# Fitting a minibinder to an HD-GYP domain

How do you cover a greasy patch of protein when there are charges around its edge? Nonpolar side chains need partners of matching shape, while charged ones need either water or a polar group to replace it. That is the problem posed by our target, an HD-GYP domain-containing protein from Bacillota. Its site mixes isoleucine, leucine and methionine with arginine and glutamate, spread over helices and loops.

Here is the target: MFADLERHLNNTAAYAEIIGEKLDFSHSSLYNLVLSARLHDIGKSILKESILLKPGSLTEEEWAEIKKHPEIGCRIVQAMPGLSPIAEYILYHHERWDGKGYPRGLKGEKIPLISRIISIADSFDAMTSNRIYRKAMSREEAIAEIKRNAGTQFDPALVEICQEILINKILI

And here is our starting binder, 65 residues long: MSEEDRREFNALFLKFAELFYNKIKYEGKDDKKSAYYKKKASETLKKMEKILKKNNLTLAEAFLQ

The two are predicted to dock like this:
């Protein structure tokens, strides 16, 4: 479990960094983006392994517990010296462009740009990584899925920017 | 940081996260328990800070390695 989480965080941070560089982020903005991506799932560190590794569908109670991780992660990071500036990016990394996300239901550009980038990078890694019950998609398949969700789950302008660069990047 | 320091840092970080979660869990429900967990989390953070100082790193830099 810990090794798989670490790999996910490293991959998500690498994808996020590529997107940030394409957007010409300043050094300080890129620093915050990569740090936020490295820490975005810290709120999962306290969840039971039985929930995180469960085969099959989660109950509503288990799903409610997993959905708390952005708020938990936000509070953990706020309690750590020097990390409070990125706490909101962690809090909102599961917001959806269409406003149907969590925890606040922020819509569109009300979602911090860093959180919108992490959302794409997180999903891309999730789709392209082998899971207990799910074989990884190809990068092309993952991008096609992200494109189908432009304007709903994902910021459509960011999807346009990301599509070519994510296909061509190799981690490892 | 050395492999031993990285391993110790990561273990302390997970311990801190668990302790701090318990502090949150008991806020407004059992404030004595919440205060206990806050104290233990602070002690754990101080141990992490010793490793950071030994390696001349900020907390953010350690997570970026």
């Amino acid at each position: 479990m810990f090794a798989d989480l670490e790999r996910h965080l490293n991959n998500t941070a690498a994808y996020a960094e590529i997107i940030g560089e394409k957007l010409d982020f300043s050094h300080s903005s890129l620093y915050n983006l990569v740090l936020s991506a490295r820490l975005h799932d810290i709120g999962k560190s306290i969840l039971k392994e039985s929930i995180l590794l469960k085969p099959g569908s989660l109950t509503e109670e288990e799903w409610a517990e997993i959905k708390k991780h952005p708020e938990i992660g936000c509070r953990i990071v706020q309690a750590m010296p020097g990390l409070s500036p990125i706490a909101e990016y962690i809090l909102y990394h599961h917001e959806r462009w269409d406003g149907k996300g969590y925890p606040r239901g922020l819509k569109g550009e009300k979602i911090p740009l860093i959180s919108r980038i992490i959302s794409i990078a997180d999903s891309f890694d999730a789709m392209t990584s082998n899971r207990i019950y799910r074989k990884a998609m190809s990068r092309e398949e993952a991008i096609a899925e992200i494109k189908r969700n432009a304007g709903t789950q994902f910021d459509p302008a960011l999807v346009e920017i990301c599509q070519e660069i994510l296909i061509n990047k190799i981690l490892i | 940081m050395s492999e031993e320091d990285r391993r110790e840092f990561n273990a302390l970080f997970l311990k801190f996260a668990e302790l701090f979660y318990n502090k949150i869990k008991y806020e407004g429900k059992d404030d004595k328990k919440s205060a206990y967990y806050k104290k233990k989390a602070s002690e754990t953070l101080k141990k992490m800070e010793k490793i950071l100082k030994k390696n001349n790193l900020t907390l953010a830099e350690a997570f970026l390695q």

The binder has three helices, and the first and third make most of the contacts. Each round alters the current lead, meaning the best design so far, and is compared with it. All the structures and outcomes we discuss are computed, and none has been confirmed by experiment.

## The face of helix 1

We begin with Y21V, which likely makes a looser binder than the starting design. The binder's Tyr21 lies against target Ile46 and Ile72. With valine, the prediction cannot place the binder reliably, so we have no new contacts to inspect. A plausible reading is that valine is too short to reach those isoleucines. We keep tyrosine.

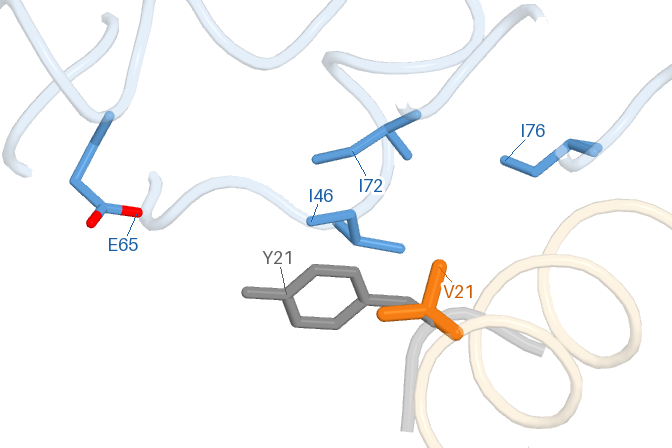
Y21V, with the old side chain in gray, the new one in orange, and target Ile46, Glu65, Ile72 and Ile76 in blue. Dashes in these pictures mark polar contacts in a single prediction; the discussion ignores those that don't recur across predictions.

Now take E18R. According to the prediction, this variant binds far better than the current lead. Binder position 18 only grazes target Ile46, as either glutamate or arginine, although the binder's Phe16 gains contact with target Ile76. Reversing the charge might matter, but the local contacts do not explain so large a gain. E18R is carried forward.

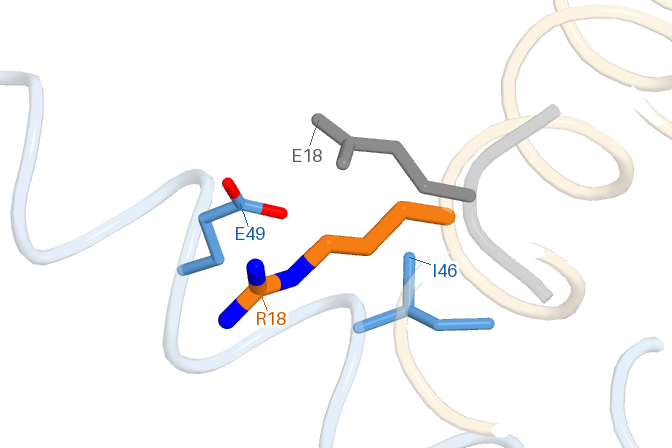
E18R beside target Ile46 and Glu49.

The predicted effect of F16V and Y21F together is strongly detrimental. The binder's Phe16 spans target Ile76 and Met80, whereas valine reaches only Met80. Phe21 keeps the tyrosine's partners, and the binder's Phe20 comes away from target Arg75 and Ile76. The lost packing makes position 16 the natural suspect, though this round cannot separate the two changes.

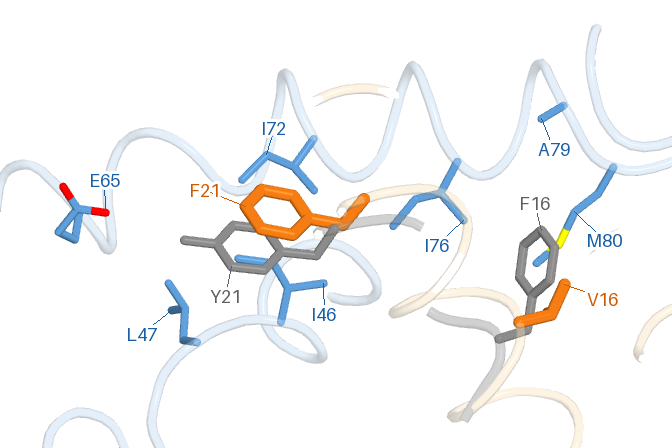
F16V and Y21F among target residues including Ile46, Ile72, Ile76 and Met80.

A17W is expected to render the binder far less potent at binding the target. The binder's Ala17 sits just within reach of target Ile42, Ile46 and Ile76, and tryptophan presses against Ile42, Ser45 and Ile76. Why would closer contact hurt? Perhaps the helix has to lie close to the target here, and a bulky indole keeps it from settling.

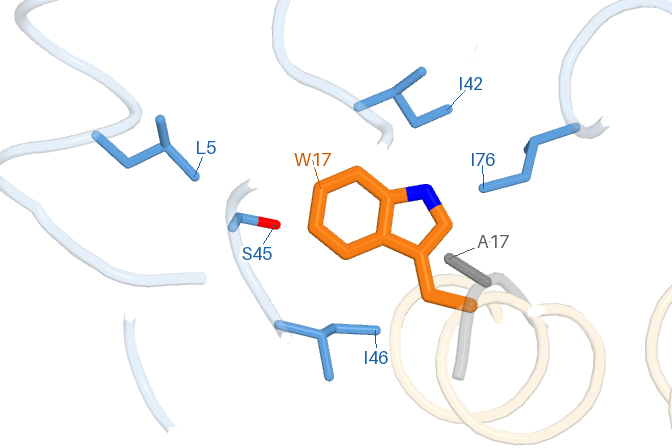
A17W with target Leu5, Ile42, Ser45, Ile46 and Ile76.

## Across the three helices

With A60L and F63L, both on helix 3, predicted affinity falls sharply. In the current lead, Ala60 rests on target Tyr31 and Leu35, while Phe63 meets target Leu39 and Leu83 and makes a backbone hydrogen bond to Arg38. The variant gives no trustworthy arrangement of the complex. Enlarging one side chain and shrinking another may spoil the fit, even though both remain nonpolar.

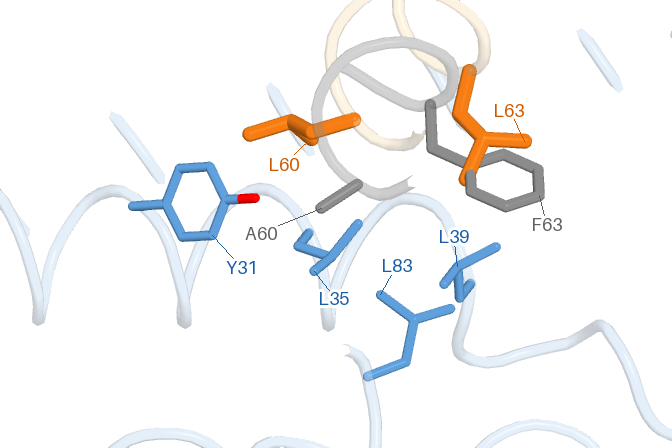
A60L and F63L near target Tyr31, Leu35, Leu39 and Leu83.

Back on helix 1, R18N likely loosens binding. The binder's arginine brushes target Ile46, and asparagine brushes both Ser45 and Ile46. We give up length and a positive charge, but such faint contacts cannot tell us whether either is responsible. Arg18 stays in the current lead.

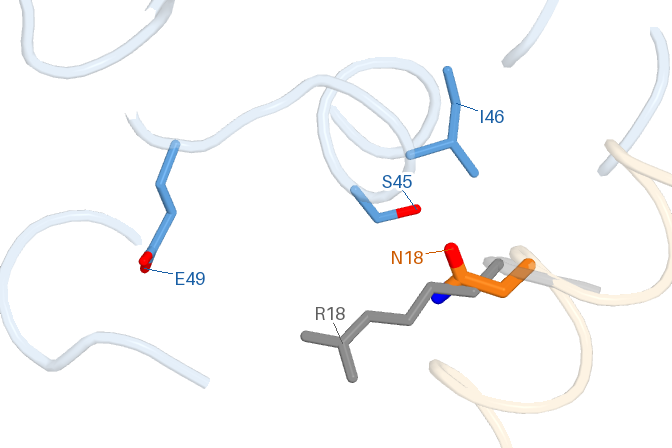
R18N alongside target Ser45, Ile46 and Glu49.

On helix 2, the L45R variant is predicted to bind far worse than the current lead. The binder's Leu45 sits against target Pro81, while arginine only skims Ala79 and Pro81. Farther off, binder Leu14 loses target Phe2. A proline ring offers nothing to pair with a charge, so leucine is probably the better chemical match.

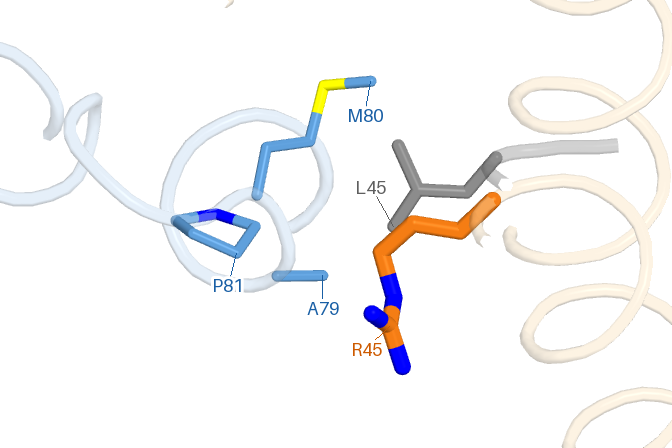
L45R facing target Ala79, Met80 and Pro81.

This round combines A17W, I24Q and L59I, and the computed effect is very unfavorable. Beforehand, the binder's Ala17 lies near the target's isoleucines, its Ile24 leans on target Arg75, and its Leu59 covers target Met80 and Leu83. Afterward, the binder's placement is too uncertain to read. A17W was costly alone and may be enough to account for this, so we learn little about its companions.

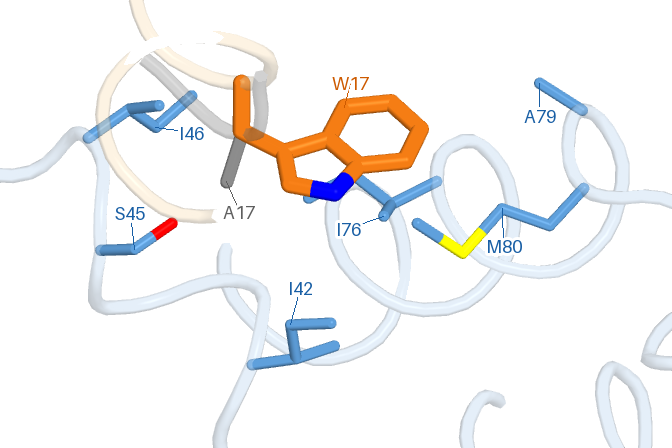
A17W amid target residues including Ile42, Ser45, Ile46 and Ile76.

A60L by itself renders the binder much less potent in the prediction. Leucine touches the same target residues as alanine, Tyr31 and Leu35, and the binder's Phe63 even gains target Leu35. The contacts alone do not explain the loss, though crowding is a reasonable guess. We do learn that this change can do harm without F63L.

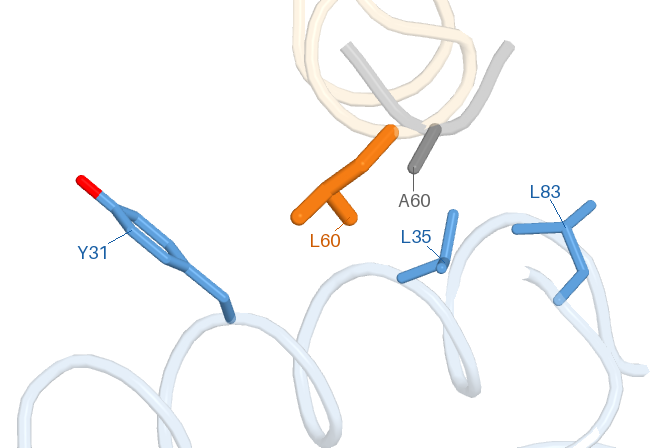
A60L next to target Tyr31, Leu35 and Leu83.

## The rim at target Glu65 and Arg75

With F20Y and Y21R, the modelled affinity rises. The binder's Arg21 keeps the packing against target Ile46 and Ile72 and adds a salt bridge to Glu65. Arginine can do both jobs because its charged tip sits on a hydrocarbon stem. Binder Tyr20 retains target Ile76 and Ala79 but lets go of Arg75, and binder Phe63 loses its hydrogen bond to target Arg38. The salt bridge is an attractive explanation, but the changes are tested together, and both go forward.

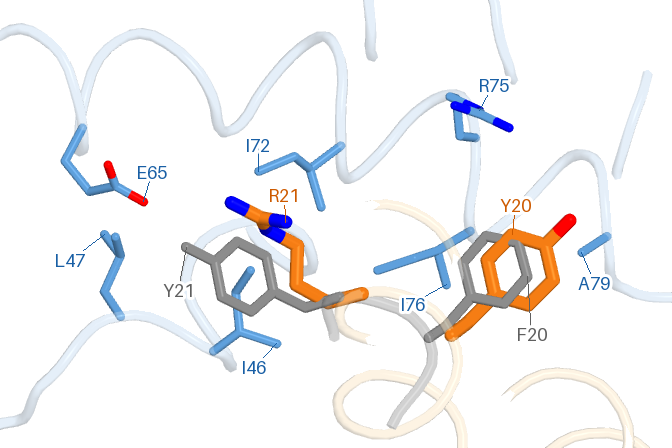
F20Y and Y21R with target residues including Ile46, Glu65, Ile72, Ile76 and Ala79.

E27Q, in the loop after helix 1, likely gives a looser binder than the current lead. The binder's Glu27 forms a salt bridge with target Arg75, which glutamine hardly contacts. Binder Ala17 also loses target Ile76. Because glutamine is nearly the same size as glutamate, the comparison suggests that the charge itself is useful. We keep Glu27.

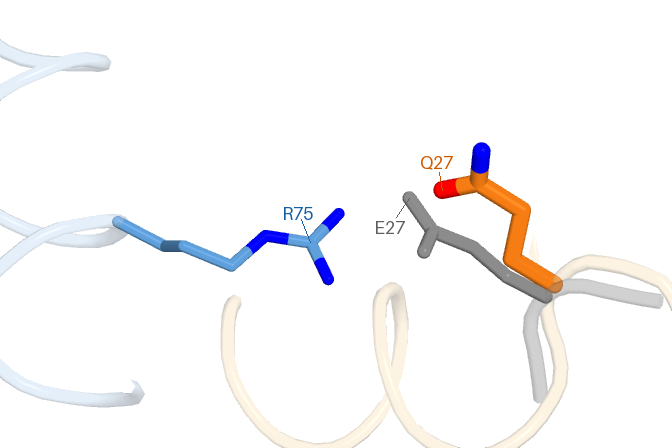
E27Q opposite target Arg75.

## The nonpolar surface and its borders

Next come L14M, R18E and L59F, and the prediction has this variant binding better than the current lead. Binder position 14 moves from target Phe2 to Ser45, and position 18 stays against target Ile46. Phe59 keeps target Met80 and Pro81 and adds Leu83, perhaps because a broad ring fills that space more fully. Among other shifts, binder Tyr20 regains target Arg75 and binder Phe63 recovers its hydrogen bond, while binder Met48 loses target Met80.

All three changes are carried forward, with none individually credited. Notice that position 18 is glutamate again: either arginine matters less in this setting, or the other changes outweigh its loss.

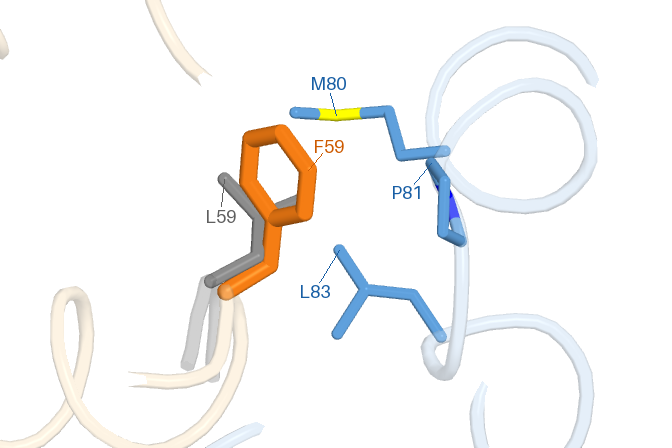
L59F against target Met80, Pro81 and Leu83.

The effect of L64H on predicted binding is about neutral. At the end of helix 3, Leu64 covers target Tyr31, Val34 and Leu35. Histidine keeps the first two and makes a backbone hydrogen bond to target Arg38, as binder Phe63 loses its own. Binder Ala60 and Glu61 gain backbone hydrogen bonds to target Tyr31. Gains and losses seem to cancel, and leucine stays.

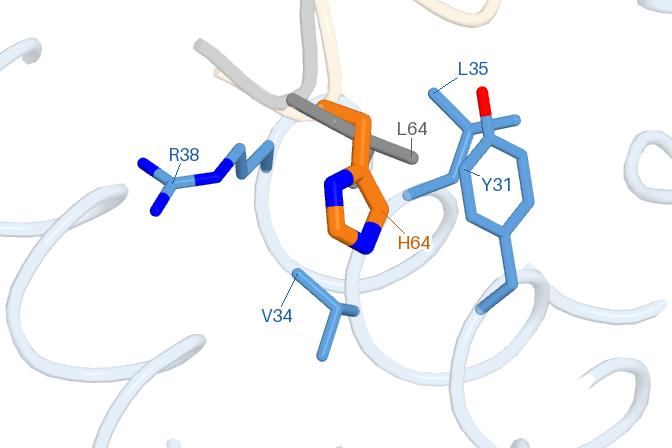
L64H with target Tyr31, Val34, Leu35 and Arg38.

K23D with L64Q is expected to leave the binder far less potent. The binder's Lys23 sits near the like charge of target Arg75, and aspartate turns that into a salt bridge. Gln64, however, gives up target Tyr31 and Val34 and lies against Leu35 and Arg38. Contacts also rearrange along helix 1, where Phe13, Ala17 and Glu18 each lose a partner. We cannot assign the blame, but a new salt bridge evidently does not guarantee a better design.

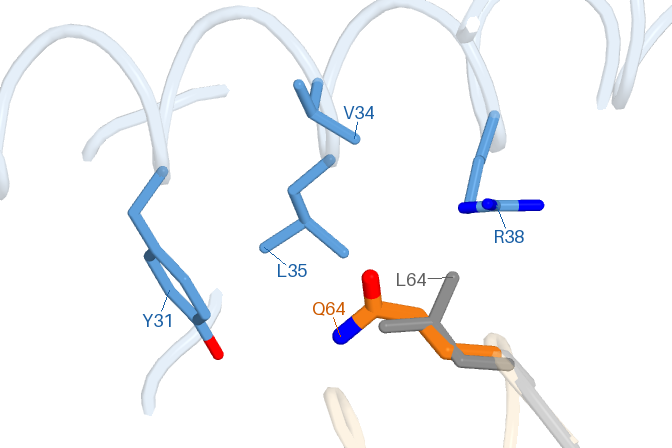
L64Q, with the old binder laid onto the new pose, beside target Tyr31, Val34, Leu35 and Arg38.

With F13Y and M14F, computed affinity stays about where it was. The binder's Tyr13 keeps target Leu39 and Ile42 but loses Met80, while Phe14 leaves target Ser45 for Phe2 and Leu5. That new nonpolar contact may offset losses elsewhere, including the backbone hydrogen bond of binder Phe63. Neither change is kept.

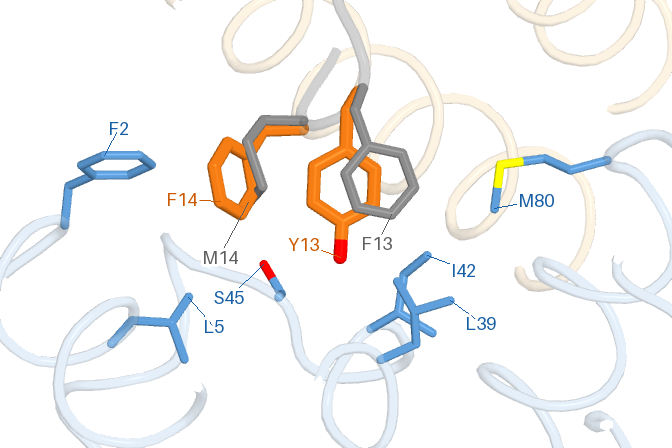
F13Y and M14F with target Phe2, Leu5, Leu39, Ile42, Ser45 and Met80.

R21W, L45V and E61R together likely make a far looser binder. In the current lead, Arg21 pairs with target Glu65 and hydrogen-bonds to the backbone of Gly43. Tryptophan lies on target Ile46, Ile72 and Arg75 but makes neither polar link. Binder Val45 keeps target Pro81 and loses Met80, while position 61 only grazes target Tyr31 either way. Lost polar bonds and thinner packing could both contribute, and the current lead stands.

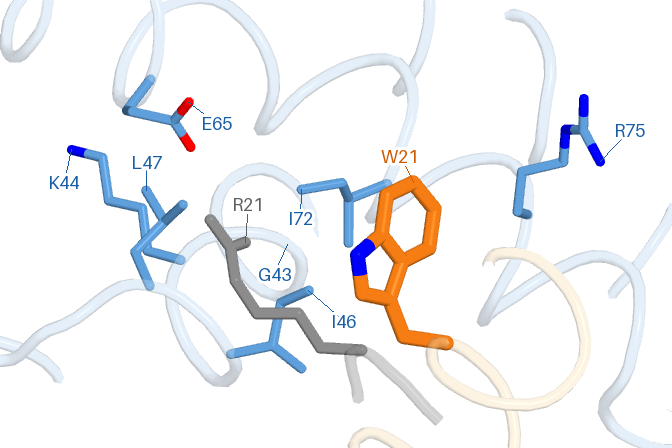
R21W among target residues including Gly43, Ile46, Glu65, Ile72 and Arg75.

## The whole interface

The best design of the series differs from the start by L14M, F20Y, Y21R and L59F. It is predicted to bind far better than the start, and its interface is modelled with confidence.

Here is its sequence: MSEEDRREFNALFMKFAELYRNKIKYEGKDDKKSAYYKKKASETLKKMEKILKKNNLTFAEAFLQ

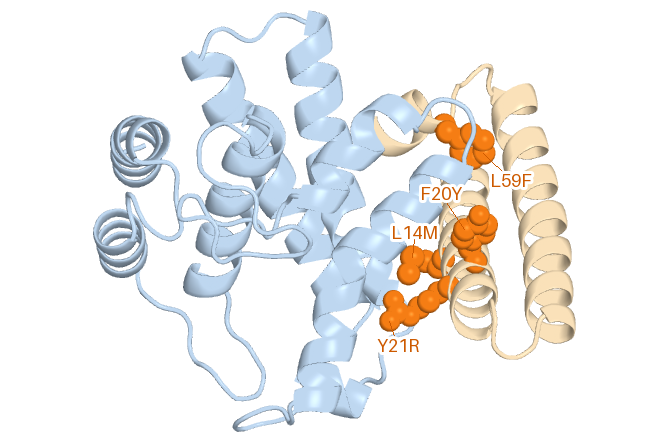
The whole complex, with the target in pale blue, the binder in pale orange, and the side chains that differ from the start as orange spheres.

So what does this target want? The predictions favor a broad nonpolar face, with the binder's Phe13, Phe16, Tyr20, Leu45, Phe59 and Phe63 together covering target Leu39, Ile42, Ile76, Ala79, Met80, Pro81 and Leu83. Among those large side chains, they favor small ones at binder positions 17 and 60, where alanine outperforms the bulkier replacements tried.

At the rim, they favor complementary charges: binder Glu27 for target Arg75, and binder Arg21 reaching across the isoleucines to target Glu65. There is some latitude at binder positions 13, 14 and 64, while position 18 can matter greatly for reasons the contacts leave open.

What they disfavor is bulk at binder positions 17 and 60, arginine at 45, a short side chain at 21, and loss of the negative charge at 27. Shrinking Phe16 also looks risky, although that evidence comes from a paired change.